# Mutations in a nanobody designed against a TusA family sulfurtransferase

The target was a sulfurtransferase TusA family protein from Oceanirhabdus.

Target sequence: MIQVDARGLACPQPIMKARDIIAENPQEFEIIVDTGAPKTNVPRFIKRSGYKVELIEKEDEVTIIARR

Starting nanobody, numbered sequentially along the chain: QVQLQESGGGLVQAGGSLRLSCAASGRTSSILAIGWFRKAPGKEREFVAAINWRSGRTYYADSVKGRFAFSRDNAKNTVYLQMNSLKPEDTAVYYCVATSATRIDSDEEESYNYWGQGTQVTVSS

This is the structural model for those sequences.
Amino acid sequence: MIQVDARGLACPQPIMKARDIIAENPQEFEIIVDTGAPKTNVPRFIKRSGYKVELIEKEDEVTIIARR
Amino acid sequence: QVQLQESGGGLVQAGGSLRLSCAASGRTSSILAIGWFRKAPGKEREFVAAINWRSGRTYYADSVKGRFAFSRDNAKNTVYLQMNSLKPEDTAVYYCVATSATRIDSDEEESYNYWGQGTQVTVSS
């Protein structure tokens, strides 16, 4: 299971991290982002890339679980 | 730095149960994952189980799935591996492992930079 911590990164770095993981063609992965704009933008990008996503939301972070 | 202290190993008959514990100390807030690997005589070290510290999701090797269960006590920074329906082939030294890297693959031993001393589990037939 590939796991990446992308918290504390400025736009567009969290999306670029997700893009780099997806380029490796994994069947599943997890990425952790901050709750601001990345909470919306990163899952949307992952979904458009052909993954189903599950979100685990906490007060100041979101874990995005991607599967295909 | 993270320190890991294992306990709970021992001798048990086939079909029995043991619970391993791993207490983490030091800079535990940076942990991305904690897991277990095992080394049996004449075999290479193999993945047993891992927990993603942030999501709480658990992962198991196929050989232990359904028999072993991961749990944690967040207040004590301790994880447990409940091992049920033990078989002689589960005999090994079990290592608690952890990582604070920002990217890992949880079933690869190279992902883990903190290793406990190991605890012996022996399953007699």

All structures and effects described here were computed, and none was measured experimentally.

## L32F

Binder Leu32, in CDR1, rested against target Gln3. In the L32F variant, the predicted association was stronger than in the starting design. Phe32 reached target Gln3, Val4, Asp5 and Ile32, suggesting that the larger ring covered this strand surface more fully. The variant became the parent.

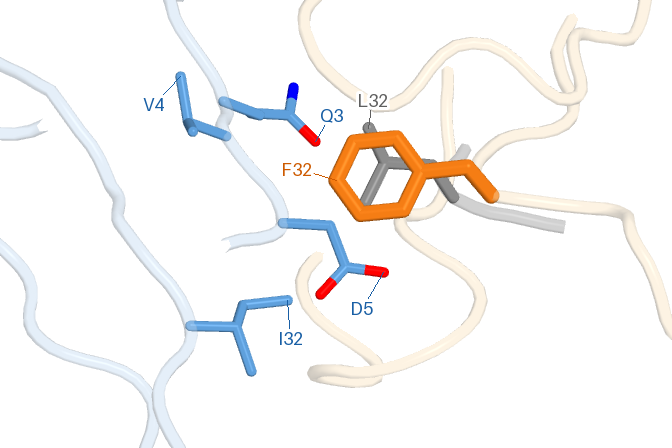
L32F beside target Gln3, Val4, Asp5 and Ile32, with the old side chain gray, the new one orange and target residues blue. These views use one predicted model apiece and draw its polar contacts as dashes; the text goes by what most predictions agree on, which may be fewer bonds.

## F32S, R54K and S55N

These mutations replaced Phe32 and two CDR2 residues. Arg54 touched target Arg7 and Ile32, made a backbone hydrogen bond to Lys58 and paired with Glu61, while Ser55 hydrogen-bonded to target Glu30 and touched Thr63. The combination appeared highly unfavorable to modelled binding. No reliable pose emerged; losing the aromatic ring may have contributed, but no mutation was isolated.

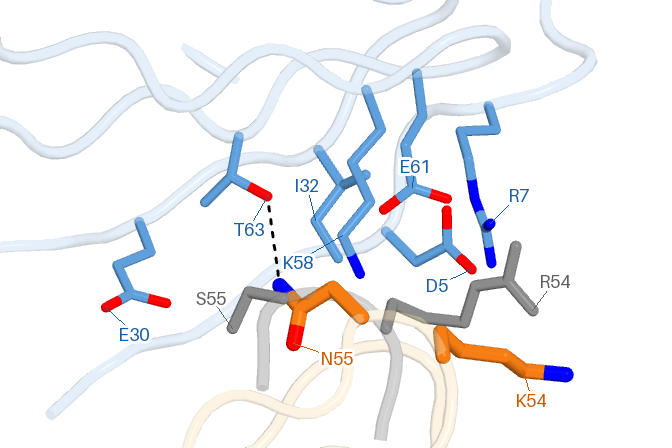
R54K and S55N near target Arg7, Glu30, Ile32, Glu61 and Thr63.

## S106I

Ser106, in CDR3, hydrogen-bonded to the backbone of target Met1 and to Gln3. The S106I variant was predicted to bind more weakly than the parent. It adopted a different pose, with Ile106 against target Ile56 and Lys58 and sharing a backbone hydrogen bond with Glu57. The result therefore said little about isoleucine at the original site.

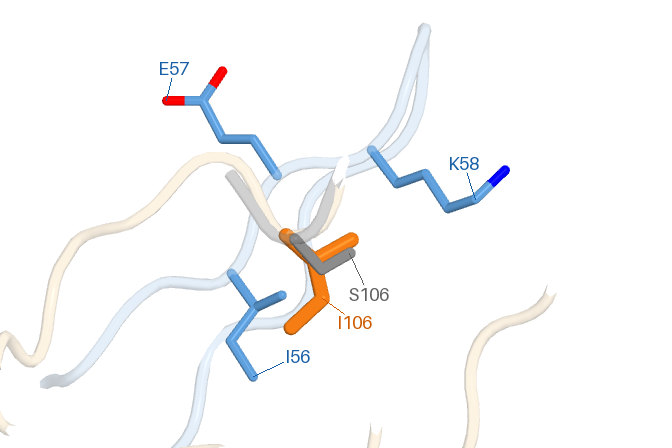
S106I near target Ile56, Glu57 and Lys58, with the old binder superimposed on the new pose.

## Y59L and S106V

Tyr59, in CDR2, lay against target Met1 and Gln3 and hydrogen-bonded to Glu30; it was mutated together with Ser106. The computed association was about as strong as the parent's. Leu59 only grazed Met1, while Val106 kept the backbone pairing with Met1 and packed against Gln3. New packing may have offset the lost hydrogen bonds, and the parent was retained.

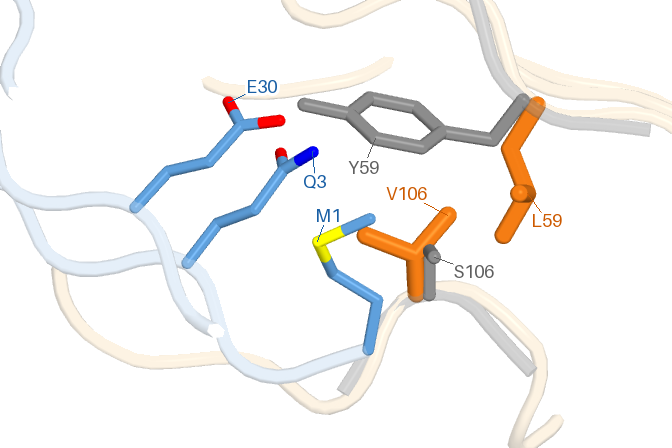
Y59L and S106V beside target Met1, Gln3 and Glu30.

## S106P and E108D

Ser106 was again replaced, alongside Glu108, which had no persistent target contact. The pair appeared unfavorable to predicted binding. Pro106 touched target Gln3 but lost the bonds to Met1, and Asp108 made no steady contact. Proline's lack of an amide hydrogen was a plausible cause, though E108D could not be excluded.

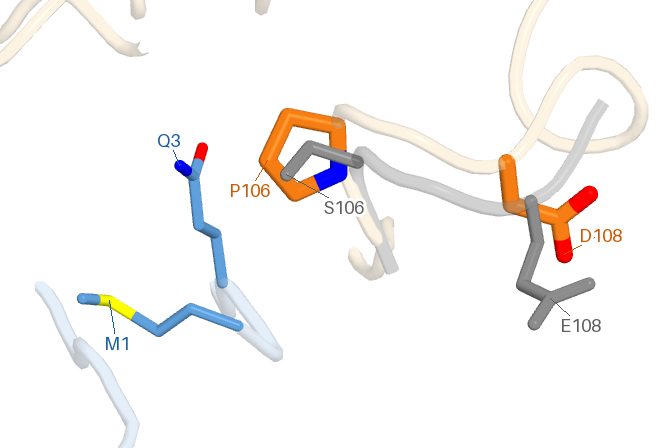
S106P and E108D, shown with target Met1 and Gln3.

## S55K

Ser55 sat between target Glu30 and Thr63. The S55K variant was expected to bind far more weakly than the parent. It could not be placed confidently on the target. Although lysine might have paired with Glu30, its length and the nearby positive charge of target Lys58 probably suited this site poorly.

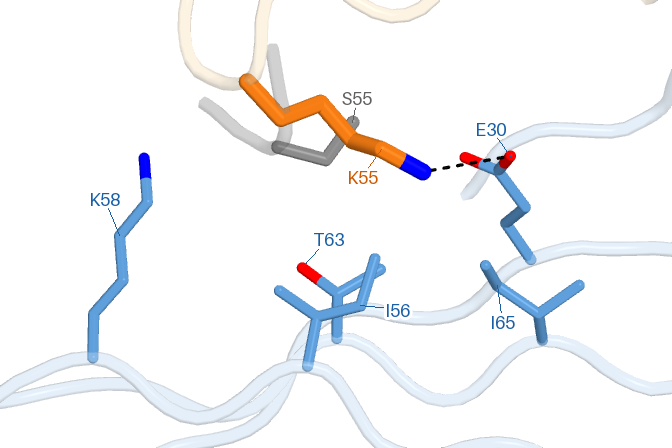
S55K among target Glu30, Ile56, Lys58, Thr63 and Ile65.

## R54Q and S106W

This variant altered Arg54, the partner of target Glu61, and Ser106, the partner of target Met1. Its modelled association was much weaker than the parent's. No dependable pose was found. Loss of the salt bridge, crowding by tryptophan, or both could have been responsible.

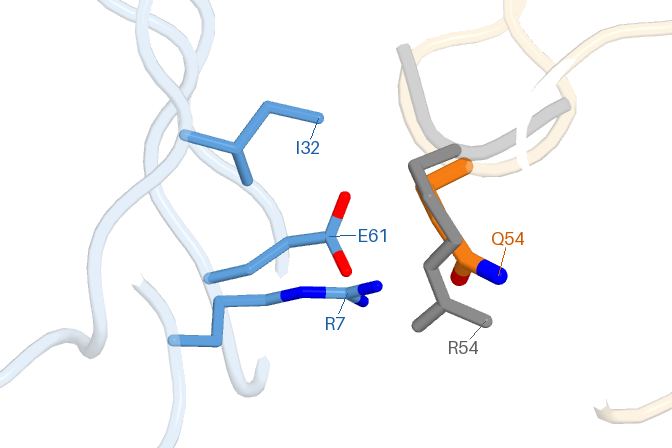
R54Q near target Arg7, Ile32 and Glu61.

## R57E

Arg57, in CDR2, formed a salt bridge with target Glu30 and lay across Ile56 and Ile65, close to the like charge of Arg67. Reversing its charge seemed inconsequential for predicted binding. Binder Glu57 still packed against both isoleucines and also touched Glu30. Packing may have mattered more than charge between these oppositely charged target neighbors. The mutation was not kept.

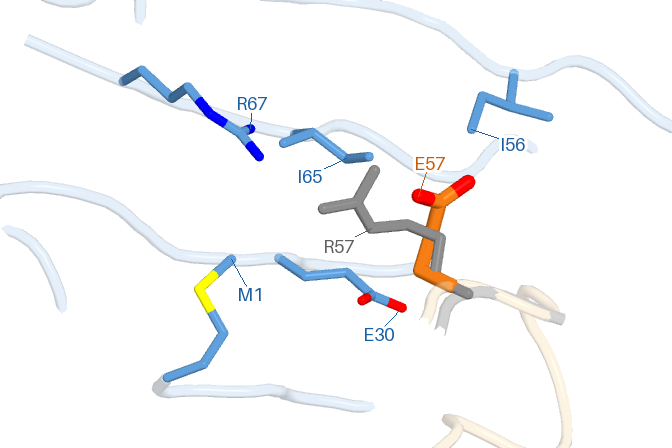
R57E among target Glu30, Ile56, Ile65 and Arg67.

## G56D and D107S

Gly56, in CDR2, had no steady target contact, and Asp107, in CDR3, only brushed target Met1. The variant was predicted to bind more tightly than the parent. Asp56 formed a salt bridge with target Lys58, while Ser107 remained marginal and Ser55 lost its bond to target Glu30. The new charge pair was a likely explanation, although it was not tested alone. Both mutations were carried forward.

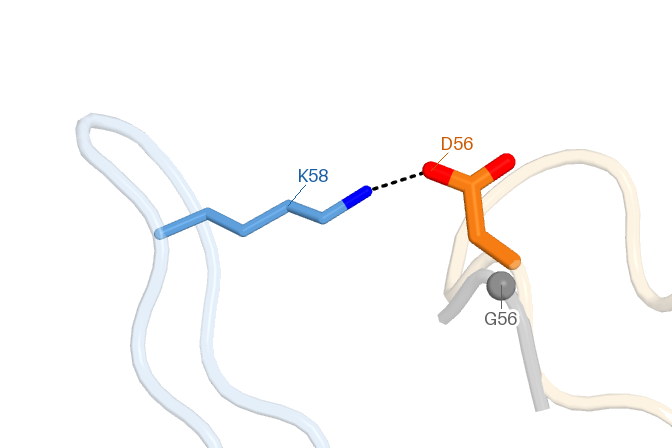
G56D beside target Lys58.

## S106I, E109P and E110S

In the new parent, Ser106 bonded to target Met1 and Gln3, whereas Glu109 and Glu110 made no lasting contact. With all three mutated, the computed association was about as strong as before. Ile106 preserved the backbone pairing and packed against Gln3, perhaps compensating for the lost hydrogen bond. Pro109 and Ser110 stayed out of the interface, and the parent was unchanged.

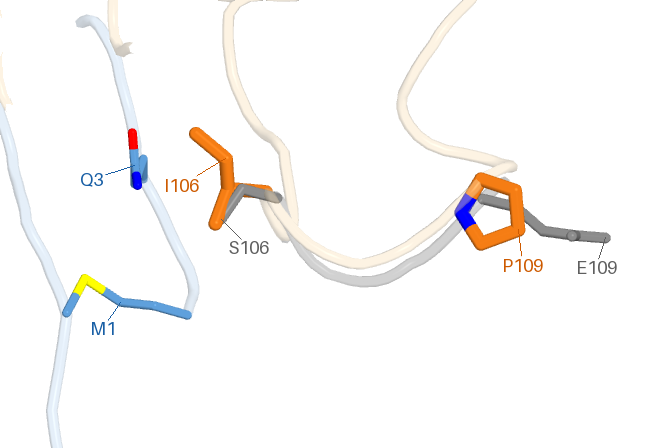
S106I and E109P, shown with target Met1 and Gln3.

## N52S

Asn52, in CDR2, hydrogen-bonded to target Gln3. Shortening it to serine appeared unfavorable to modelled binding. Ser52 nevertheless bonded to both Gln3 and Glu30 of the target. Binder Arg57 and Tyr59 lost their packing against Glu30, but with other hydrogen bonds gained, the contacts did not clearly explain the decline.

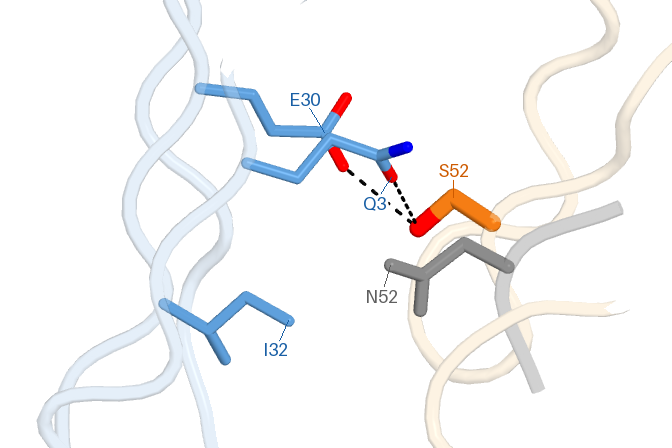
N52S near target Gln3, Glu30 and Ile32.

## S106I in the G56D and D107S background

Ser106, still bonded to target Met1 and Gln3, was next replaced alone. Variant and parent were predicted to bind about equally. This time the pose held, with Ile106 pairing with the Met1 backbone and packing against Gln3, while binder Ile104 lost its own packing there. The exchange seemed roughly even and was not adopted.

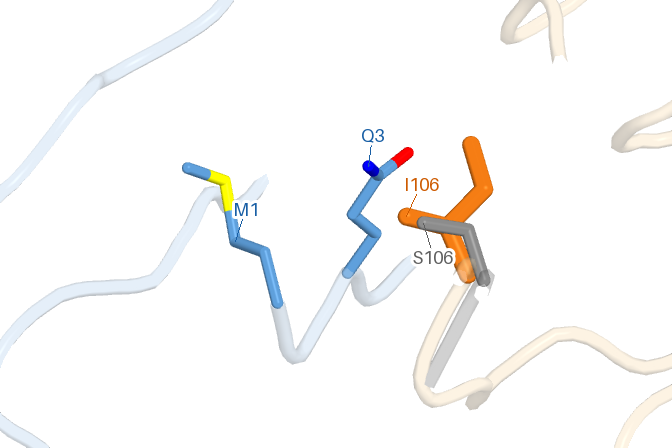
S106I beside target Met1 and Gln3.

## R57S, I104S and S106G

Arg57 contacted target Glu30 and Ile65, Ile104 paired with the backbone of target Gln3 and packed against it, and Ser106 bonded to Met1 and Gln3. In this variant, the predicted association was far weaker than in the parent. No credible pose remained. Shrinking all three probably removed packing and loosened CDR3, though their shares were unresolved.

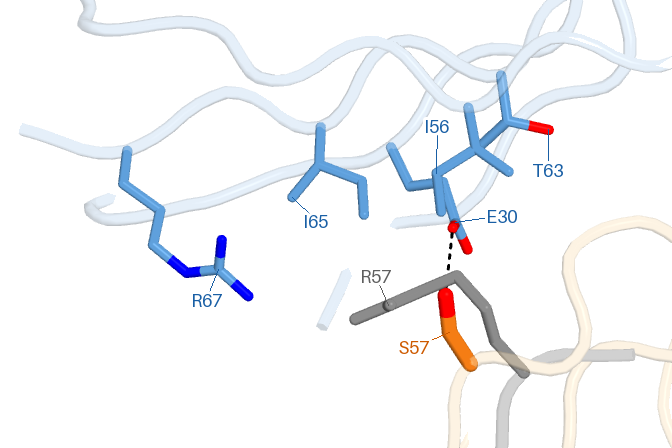
R57S near target Glu30, Ile56, Ile65 and Arg67.

## F32I, S55Y and R57Y

Phe32 covered target Gln3, Val4, Asp5 and Ile32, Ser55 touched Thr63, and Arg57 spanned Glu30 and Ile65. Replacing them together seemed strongly unfavorable to computed binding. The complex had no well-defined pose. Bulk at position 55 may have been harmful, as with lysine, but the other mutations could also have contributed.

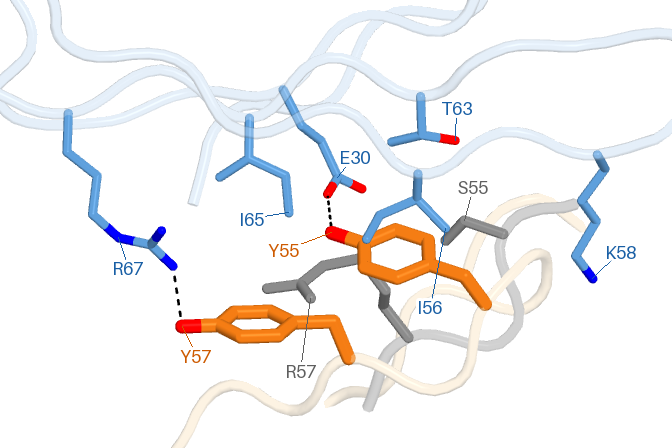
S55Y and R57Y near target Glu30, Lys58, Thr63 and Ile65.

## S100T

Ser100, in CDR3, had no stable target contact. The S100T variant was expected to bind much like the parent. Thr100 also made no contact, so the added methyl group presumably had little to act on. It was not retained.

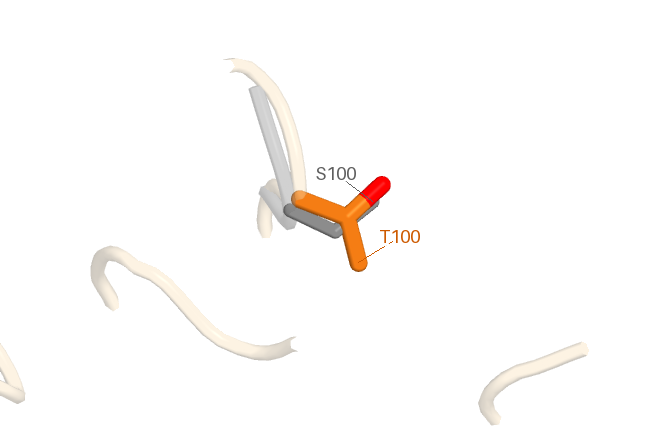
S100T, with no target residue close enough to be drawn.

## A101R, S106I and E110S

Of these CDR3 residues, Ala101 and Glu110 lacked steady contacts, while Ser106 bonded to target Met1 and Gln3. The variant's modelled association was stronger than the parent's, and all three mutations were kept. Ile106 again paired with Met1 and packed against Gln3, but neither Arg101 nor Ser110 engaged the target persistently. Because S106I alone had been neutral in this parent, the contacts did not explain the gain. A longer-range effect of charge or loop shape was possible.

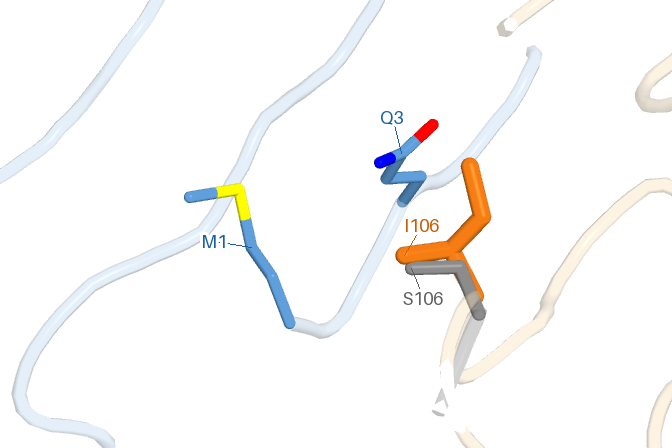
S106I beside target Met1 and Gln3.

## The resulting design

The best design carried L32F, G56D, A101R, S106I, D107S and E110S. It was predicted to bind far better than the starting nanobody, with moderate confidence in the modelled interface.

Final sequence: QVQLQESGGGLVQAGGSLRLSCAASGRTSSIFAIGWFRKAPGKEREFVAAINWRSDRTYYADSVKGRFAFSRDNAKNTVYLQMNSLKPEDTAVYYCVATSRTRIDISEESSYNYWGQGTQVTVSS

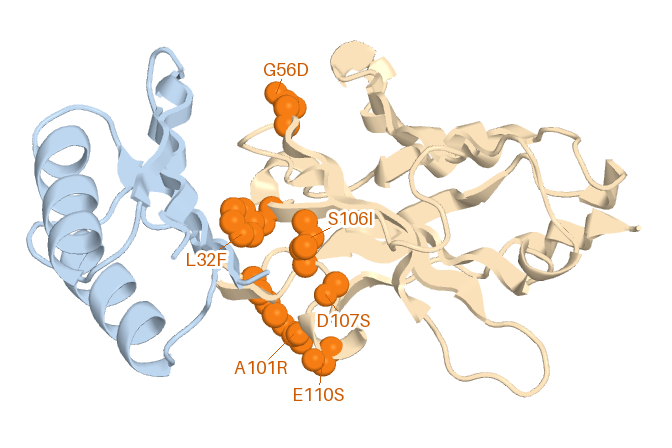
The final complex, with the target pale blue, the binder pale orange and the mutated side chains as orange spheres.

## What the predictions favored

The predictions favored a CDR3 that paired along the target's N-terminal segment, with the backbones of binder residues 102, 104 and 106 bonded to target Asp5, Gln3 and Met1. Binder Arg103 added a salt bridge to target Glu24, though it was never varied. Position 106 could accommodate serine, valine or isoleucine when this pairing survived. Phenylalanine at binder position 32, covering target Gln3 to Asp5 and Ile32, gave the only gain traceable to one mutation.

In CDR2, the favored arrangement was Asn52 against target Gln3, Arg54 against Glu61, a small Ser55 against Thr63 and an acidic Asp56 against Lys58. Position 57 accepted either arginine or glutamate packed over target Ile56 and Ile65.

The predictions argued against serine at binder position 52 and lysine at 55. On the less certain evidence of combined mutations, they also disfavored replacing Phe32 or Arg54, other enlargements of Ser55, and proline, glycine or tryptophan at 106.